The target is the SirA protein from Alphaproteobacteria, or possibly one domain of it.

Target sequence: MTKHEKFSPAPFQLDITSEVCPLTFVKTKLMLEKMPVNSTLEIRLKGKEPLKNVPNSILEHGYVILSFKPEEPYGALDRIHRLLVHKN

Starting nanobody, numbered sequentially along the chain: QVQLQESGGGLVQPGGSLRLSCAASGRTFSTHNMSWFRQAPGKEREFVAVALWDGGATFYADSVQGRFTVSRDDAKNTVYLQMNSLKPEDTAVYYCAIKDYRGGKVISTYWGQGTQVTVSA

Predicted starting complex, target first:
């Protein structure tokens, strides 16, 4: 079977587009710690530093990245992205 | 029946390079993220790299950033790990892994059997 099946909307949402490090990953970590295992979190984030550091921190803590894509198909490299994370 | 088969491991001197391959069979994984993990003797299995299917982003453990490159060839159902500037601390069994997700939940995780990489003088 080659049919692609999209993920359901994440039950949890976090917008850190107004944050700077370290609060970007501190808030992300706190949310993930509160969430049930086997659930997903969609994060809105922007800026060169958060776009690098938040995904790296997620992977270092043993969580899983499912998707990482810009919100708009064109624009600055540091524009808003959506990061979909699975708590295993 | 799904199988993941790693290849390309071996013995190499410090500073050397190796290219690992992981061929998947039994199912198409062009819409799945493909990952590399490694396990050194006496240590826990650790994340190395991931290639996302949608949008093509790649991520790396800090210890390999700038030295390793993950890539994928969806037509061949295969993920690769190019390892440059190898160090003795890169010695490990390297595994590929693919997690199958539905509705935001892990249905299953497929693991390869592993390929040994040894970096020593």

Every structure described here, and every gain, loss or lack of change in binding, is a computational estimate rather than a measurement.

The first candidate carries Gly104Phe in the binder's CDR3, and the predicted consequence for complex formation is a gain. The glycine only grazes the target. Phenylalanine lies against target Pro11, Thr40 and Leu84, while its backbone hydrogen-bonds to Thr40 and His86. The ring probably helps by covering a largely nonpolar patch between a loop and the sheet. This candidate becomes the current lead.

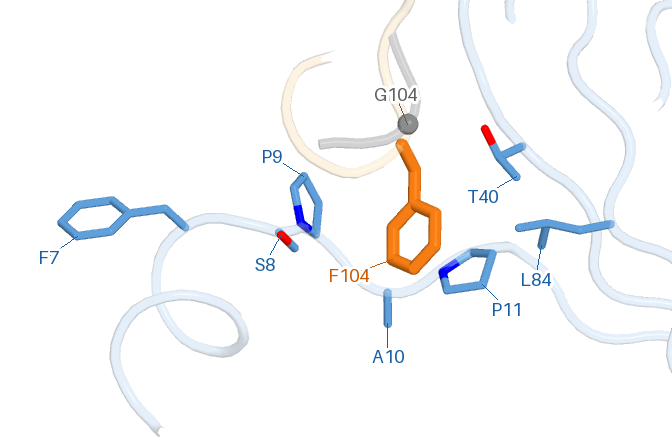
Gly104Phe near target Pro11, Thr40 and Leu84, with the old side chain in gray, the new one in orange and target residues in blue. Only one of the repeated predictions is pictured each time, with dashes for its possible hydrogen bonds; the text follows the consensus of the predictions, so the two can differ.

Asn33Pro, in CDR1, is classed by the prediction as strongly affinity-reducing. The asparagine hydrogen-bonds to the backbone of target Ile65 and Leu66, along a strand. Proline cannot donate such bonds and also constrains its own loop, but this candidate has no reliable pose, so we cannot tell whether either fact explains the drop. The lead keeps Asn33.

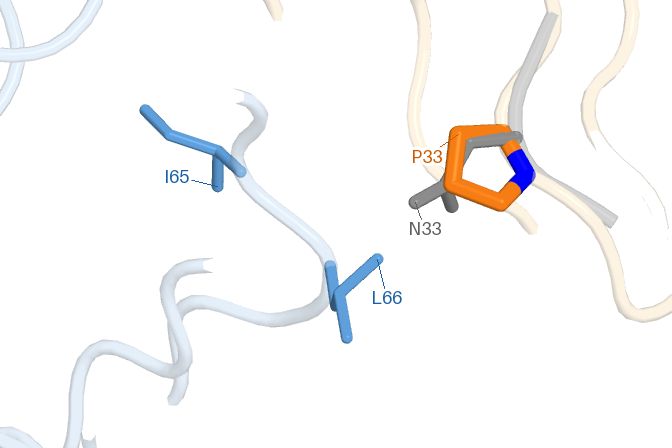
Asn33Pro beside target Ile65 and Leu66, with the variant overlaid on the earlier design's pose.

Lys99Phe, in CDR3, strengthens modelled binding. Both side chains rest on target Val64, but a ring is plausibly a better neighbor for valine than a flexible chain ending in a charge. The binder's Tyr101 also picks up a hydrogen bond to the backbone of target Leu66. Phe99 is carried forward.

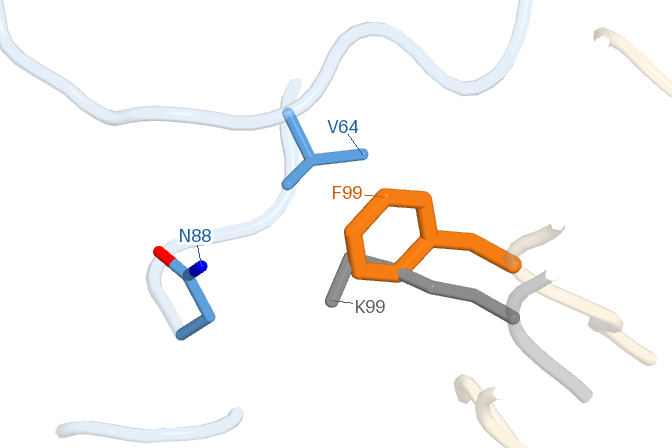
Lys99Phe with target Val64 and Asn88.

With Asn33Pro and the CDR2 mutation Trp53Gly in place together, the binder is predicted to outperform the current lead by a wide margin. Pro33 trades the asparagine's hydrogen bonds for packing against target Leu66, while position 53 makes no lasting contact before or after. Elsewhere, binder Leu52 gains contact with target Ser67, and Tyr101 reaches target Leu84 but loses its bond to Leu66. Binder Asp54 and Phe104 stop packing against target Lys69 and Thr40, respectively.

Removing the bulky tryptophan may let the loops settle around the proline, although Phe99 is also new since proline was first tried, and Gly53 is never tested alone. Both mutations enter the lead.

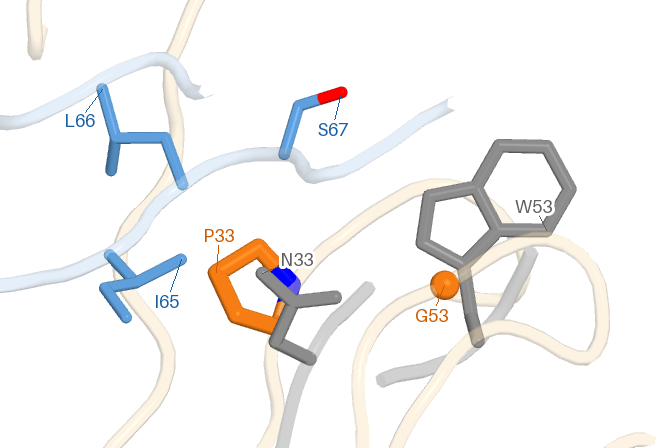
Asn33Pro and Trp53Gly with target Ile65, Leu66 and Ser67.

In silico, Leu52Val in CDR2 combined with Phe104Arg should lower affinity. Leu52 sits against target Ile65, Ser67 and Phe68, whereas the shorter valine only brushes Ile65 and Phe68. Arg104 gives up target Leu84 but forms a salt bridge with Glu42 and a hydrogen bond to the backbone of Phe12, and binder Phe99 gains contact with target Leu66. These additions apparently fail to repay the lost nonpolar packing, though the cost cannot be divided between the mutations. Neither is kept.

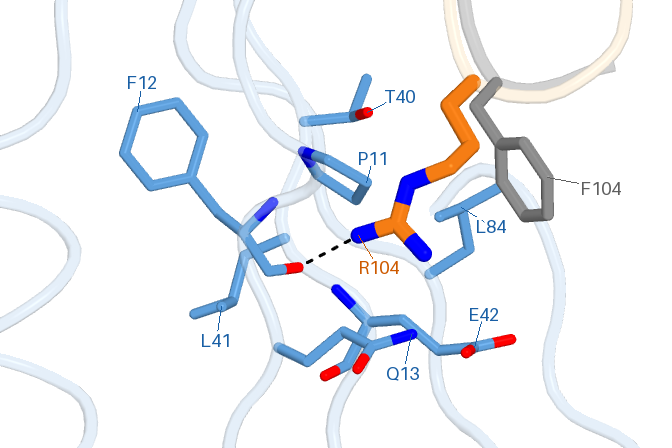
Phe104Arg among target Pro11, Phe12, Thr40, Glu42 and Leu84.

For the CDR3 pair Tyr101Phe and Val106Ala, the computed effect on complex formation is a large loss. Position 101 keeps target Leu66 but loses Leu84, and position 106 keeps target His86 but loses Leu66. Binder Phe104 regains target Thr40, while the salt bridge from binder Asp54 to target Lys69 disappears. Trimming two side chains that share Leu66 may loosen the loop's fit on the sheet. The lead stands.

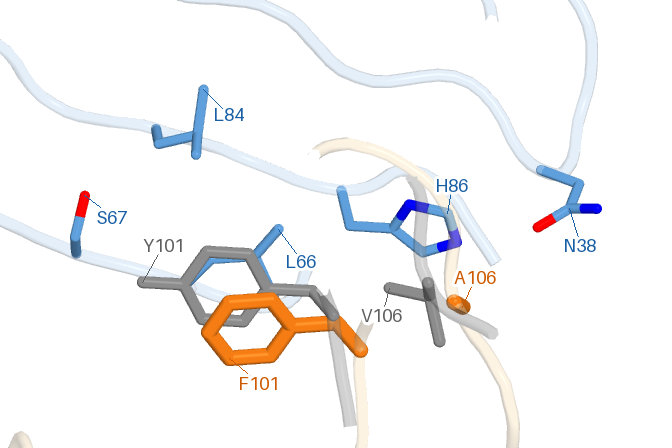
Tyr101Phe and Val106Ala with target Leu66, Leu84 and His86.

The CDR2 double mutant Leu52Arg with Phe59Gly falls in the severely affinity-reducing class of predictions. In the lead, these two positions jointly cover target Ile65 and Phe68, and Phe59 extends to Pro55 and Leu59 on the helix. The candidate cannot be placed with confidence, so there are no new contacts to read. Introducing a charge and removing a ring over the same hydrophobic patch is a likely cause, and the pair is dropped.

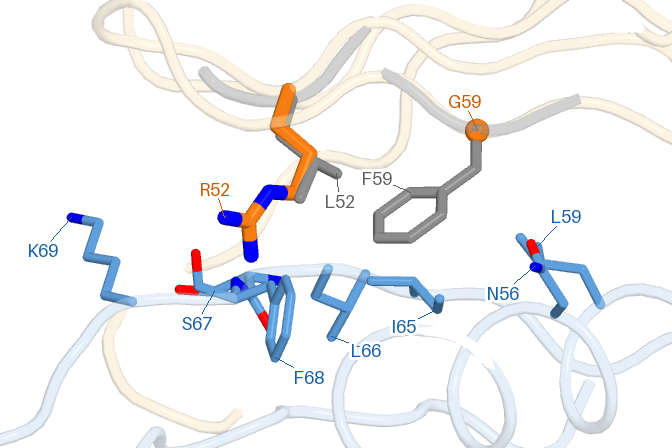
Leu52Arg and Phe59Gly overlaid on the earlier design's pose, near target Leu59, Ile65 and Phe68.

Tyr101Phe on its own greatly weakens predicted binding. The tyrosine lies against target Leu66 and Leu84, and with phenylalanine the docking becomes uncertain. Loss of the hydroxyl is therefore enough for a large drop, without Val106Ala. Tyr101 hydrogen-bonds to the target's Leu66 backbone in some models, which suggests a role for its polar tip, but that bond is absent from the current lead, so the explanation is incomplete. Tyrosine stays.

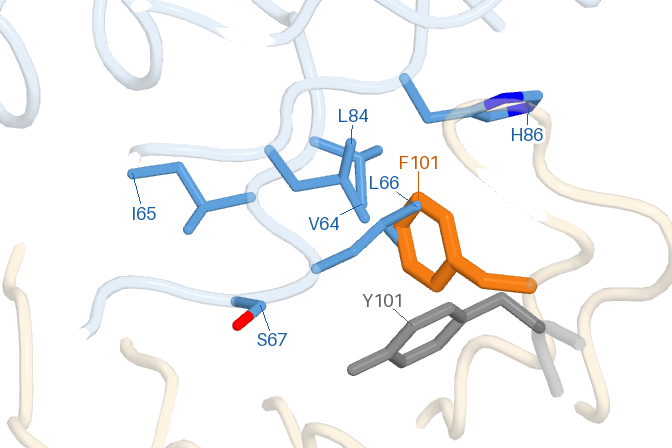
Tyr101Phe overlaid on the earlier design's pose, with target Leu66, Ser67 and Leu84.

With Gly103Glu in CDR3, the binder roughly matches the current lead in the calculation. Glycine and glutamate alike only skim target Ser8 and Leu84. The new carboxylate finds no partner and presumably stays in solvent, so the mutation is not adopted.

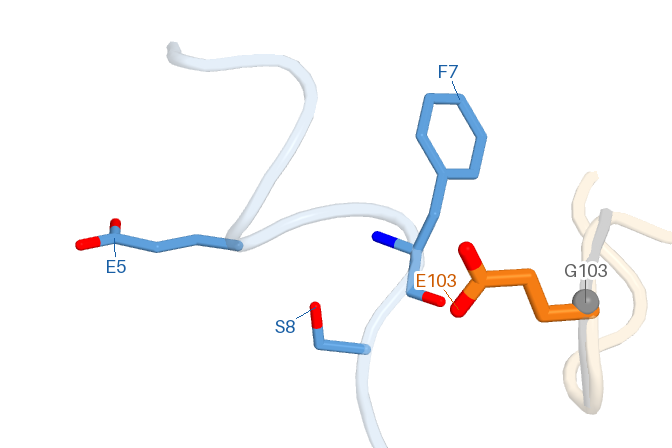
Gly103Glu near target Glu5, Phe7 and Ser8.

In silico, Phe59Trp together with Phe104Val should reduce affinity. Trp59 meets the same target residues as the phenylalanine: Pro55, Leu59, Ile65 and Phe68. Val104 retains target Pro11, Leu84 and the backbone bond to Thr40, and now packs against Thr40 too. The one evident loss is binder Asp54's salt bridge to target Lys69, so the contacts say little about which mutation is responsible. The lead keeps both phenylalanines.

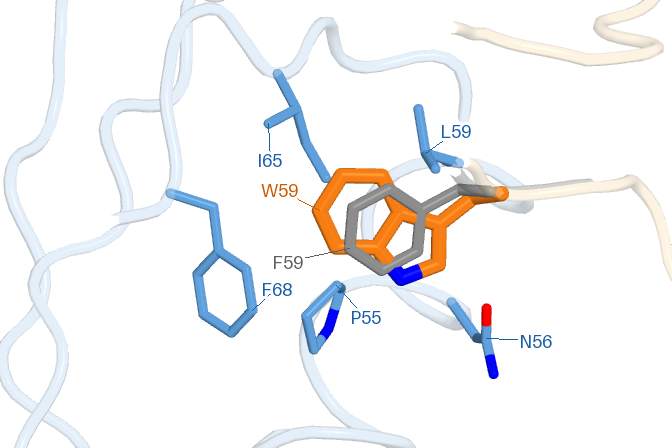
Phe59Trp against target Pro55, Leu59, Ile65 and Phe68.

Pro33Thr brings a predicted loss in complex formation. Threonine replaces the packing on target Leu66 with hydrogen bonds to the Ile65 and Leu66 backbone, much like the original asparagine. Binder Tyr101 recovers its bond to Leu66, and binder Val50 reaches target Leu59. More hydrogen bonds need not mean a better interface, since polar groups must shed water to form them. With Gly53 and Phe99 present, proline's rigidity or nonpolar ring seems worth more, and it stays.

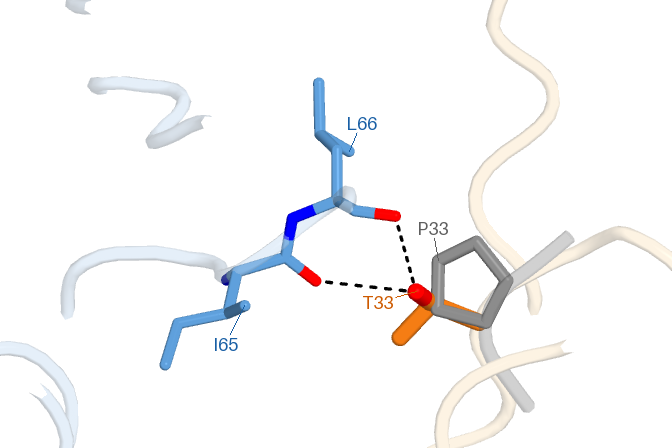
Pro33Thr beside target Ile65 and Leu66.

Arg102His, in CDR3, is classed as about affinity-neutral in the model. Arg102 uses its backbone to hydrogen-bond to target Ser8, while histidine makes no persistent contact. That peripheral bond appears to contribute little. The lead is unchanged.

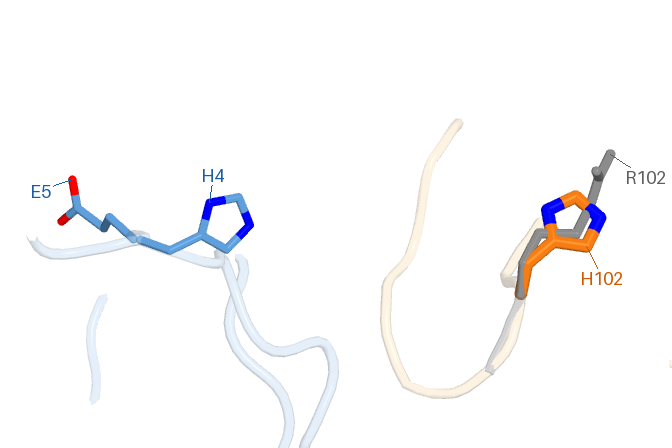
Arg102His near target His4 and Glu5.

Tyr101Arg with Phe104Glu weakens computed binding. Arg101 holds on to target Leu66 but not Leu84. Glu104 preserves the contacts with target Pro11, Leu84 and Thr40, yet brings its negative charge close to target Glu42. Lost aromatic packing and charge repulsion could each contribute, and neither mutation is retained.

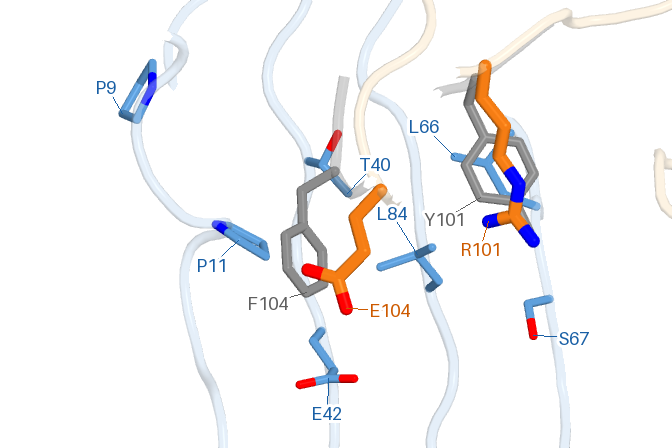
Tyr101Arg and Phe104Glu with target Pro11, Glu42, Leu66 and Leu84.

With Phe104Trp in place, the binder is predicted to perform about as well as the current lead. The indole spreads over target Pro9, Ala10, Pro11 and Thr40 and hydrogen-bonds to the Pro9 backbone, but leaves Leu84. The backbone bond to Thr40 survives, and binder Tyr101 again bonds to target Leu66. This looks like an even exchange of sheet contact for loop contact, and Phe104 remains.

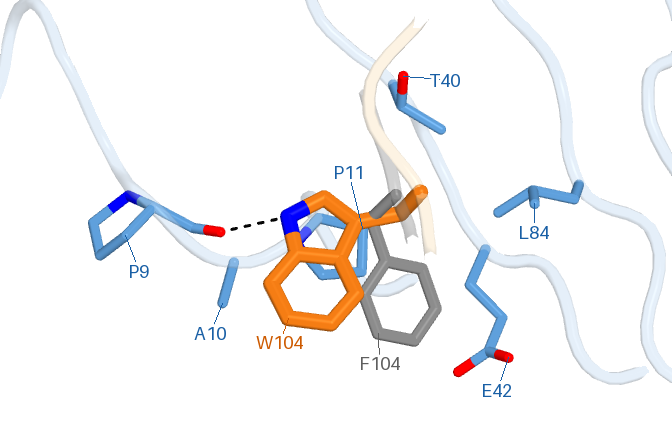
Phe104Trp with target Pro9, Ala10, Pro11, Thr40 and Leu84.

In silico, Gly103Ile should lower affinity sharply. Where glycine hardly meets the target, isoleucine presses on target Pro11, and the whole pose shifts. The neighboring binder Phe104 leaves target Leu84 and picks up Ala10. Since glutamate is tolerated here, the trouble is probably specific to a branched, hydrophobic residue that distorts the loop or competes with Phe104 for its site. Gly103 is retained.

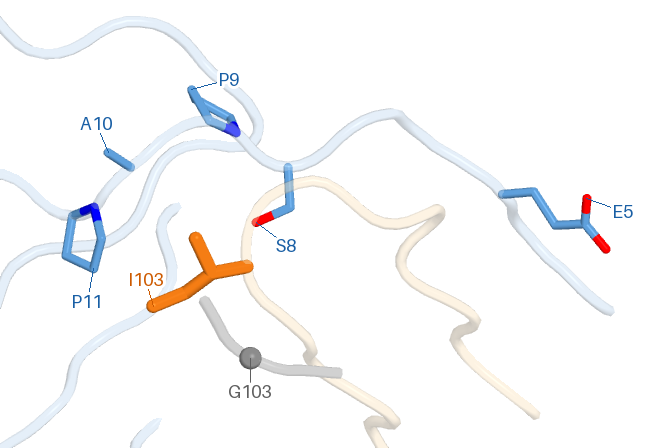
Gly103Ile beside target Ser8, Pro9, Ala10 and Pro11.

Ala57Pro, in CDR2, makes essentially no difference to predicted complex formation. Proline turns a glancing contact with target Phe68 into real packing, but that may add little when binder Leu52 and Phe59 already cover the ring. It is not carried forward.

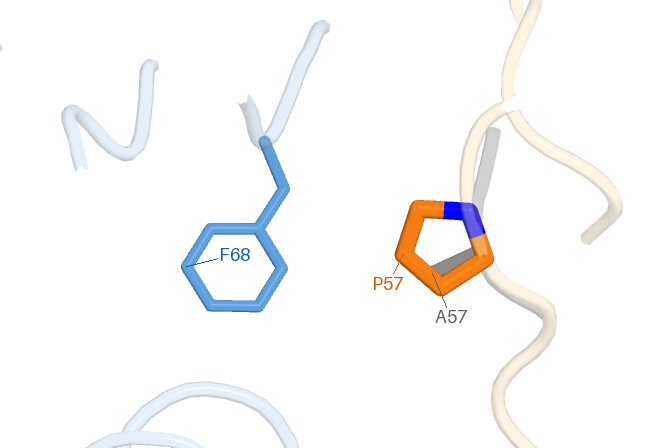
Ala57Pro next to target Phe68.

The best design overall is thus the fourth candidate, combining Asn33Pro, Trp53Gly, Lys99Phe and Gly104Phe. It has a confidently modelled interface and is predicted to bind far better than the starting nanobody.

Final sequence: QVQLQESGGGLVQPGGSLRLSCAASGRTFSTHPMSWFRQAPGKEREFVAVALGDGGATFYADSVQGRFTVSRDDAKNTVYLQMNSLKPEDTAVYYCAIFDYRGFKVISTYWGQGTQVTVSA

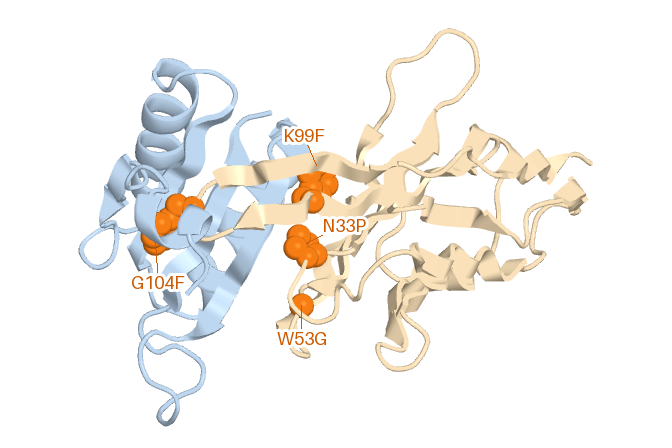
The final complex, with the target in pale blue, the binder in pale orange and side chains that differ from the start as orange spheres.

For this target, the predictions favor broad nonpolar coverage of the strand from Val64 to Phe68 and the surfaces on either side. Toward the helix, binder Leu52 and Phe59 cover target Ile65 and Phe68, and framework Phe47 joins Phe59 on target Leu59. A full-length aliphatic residue at 52 and a ring at 59 are the safest choices, though both are varied only in pairs. Binder Asp54 supplies a salt bridge to target Lys69, while the possible repulsion between binder Asp62 and target Glu60 remains untested.

Across the sheet, the models prefer phenylalanine at binder position 99 over target Val64, tyrosine with its hydroxyl at 101 over Leu66 and Leu84, and a large aromatic at 104 beside Pro11. Binder Val106 adds packing on target Leu66 and His86. Proline is favored at 33, but only as tested alongside Gly53 and Phe99. Binder positions 57 and 102 tolerate the substitutions tried, and 103 accepts glutamate.

The predictions argue against phenylalanine at 101 and isoleucine at 103 and, on the weaker evidence of paired mutations, against shrinking or charging the side chains that cover the hydrophobic patches. Extra hydrogen bonds or salt bridges are not expected to help if they come at the cost of that packing.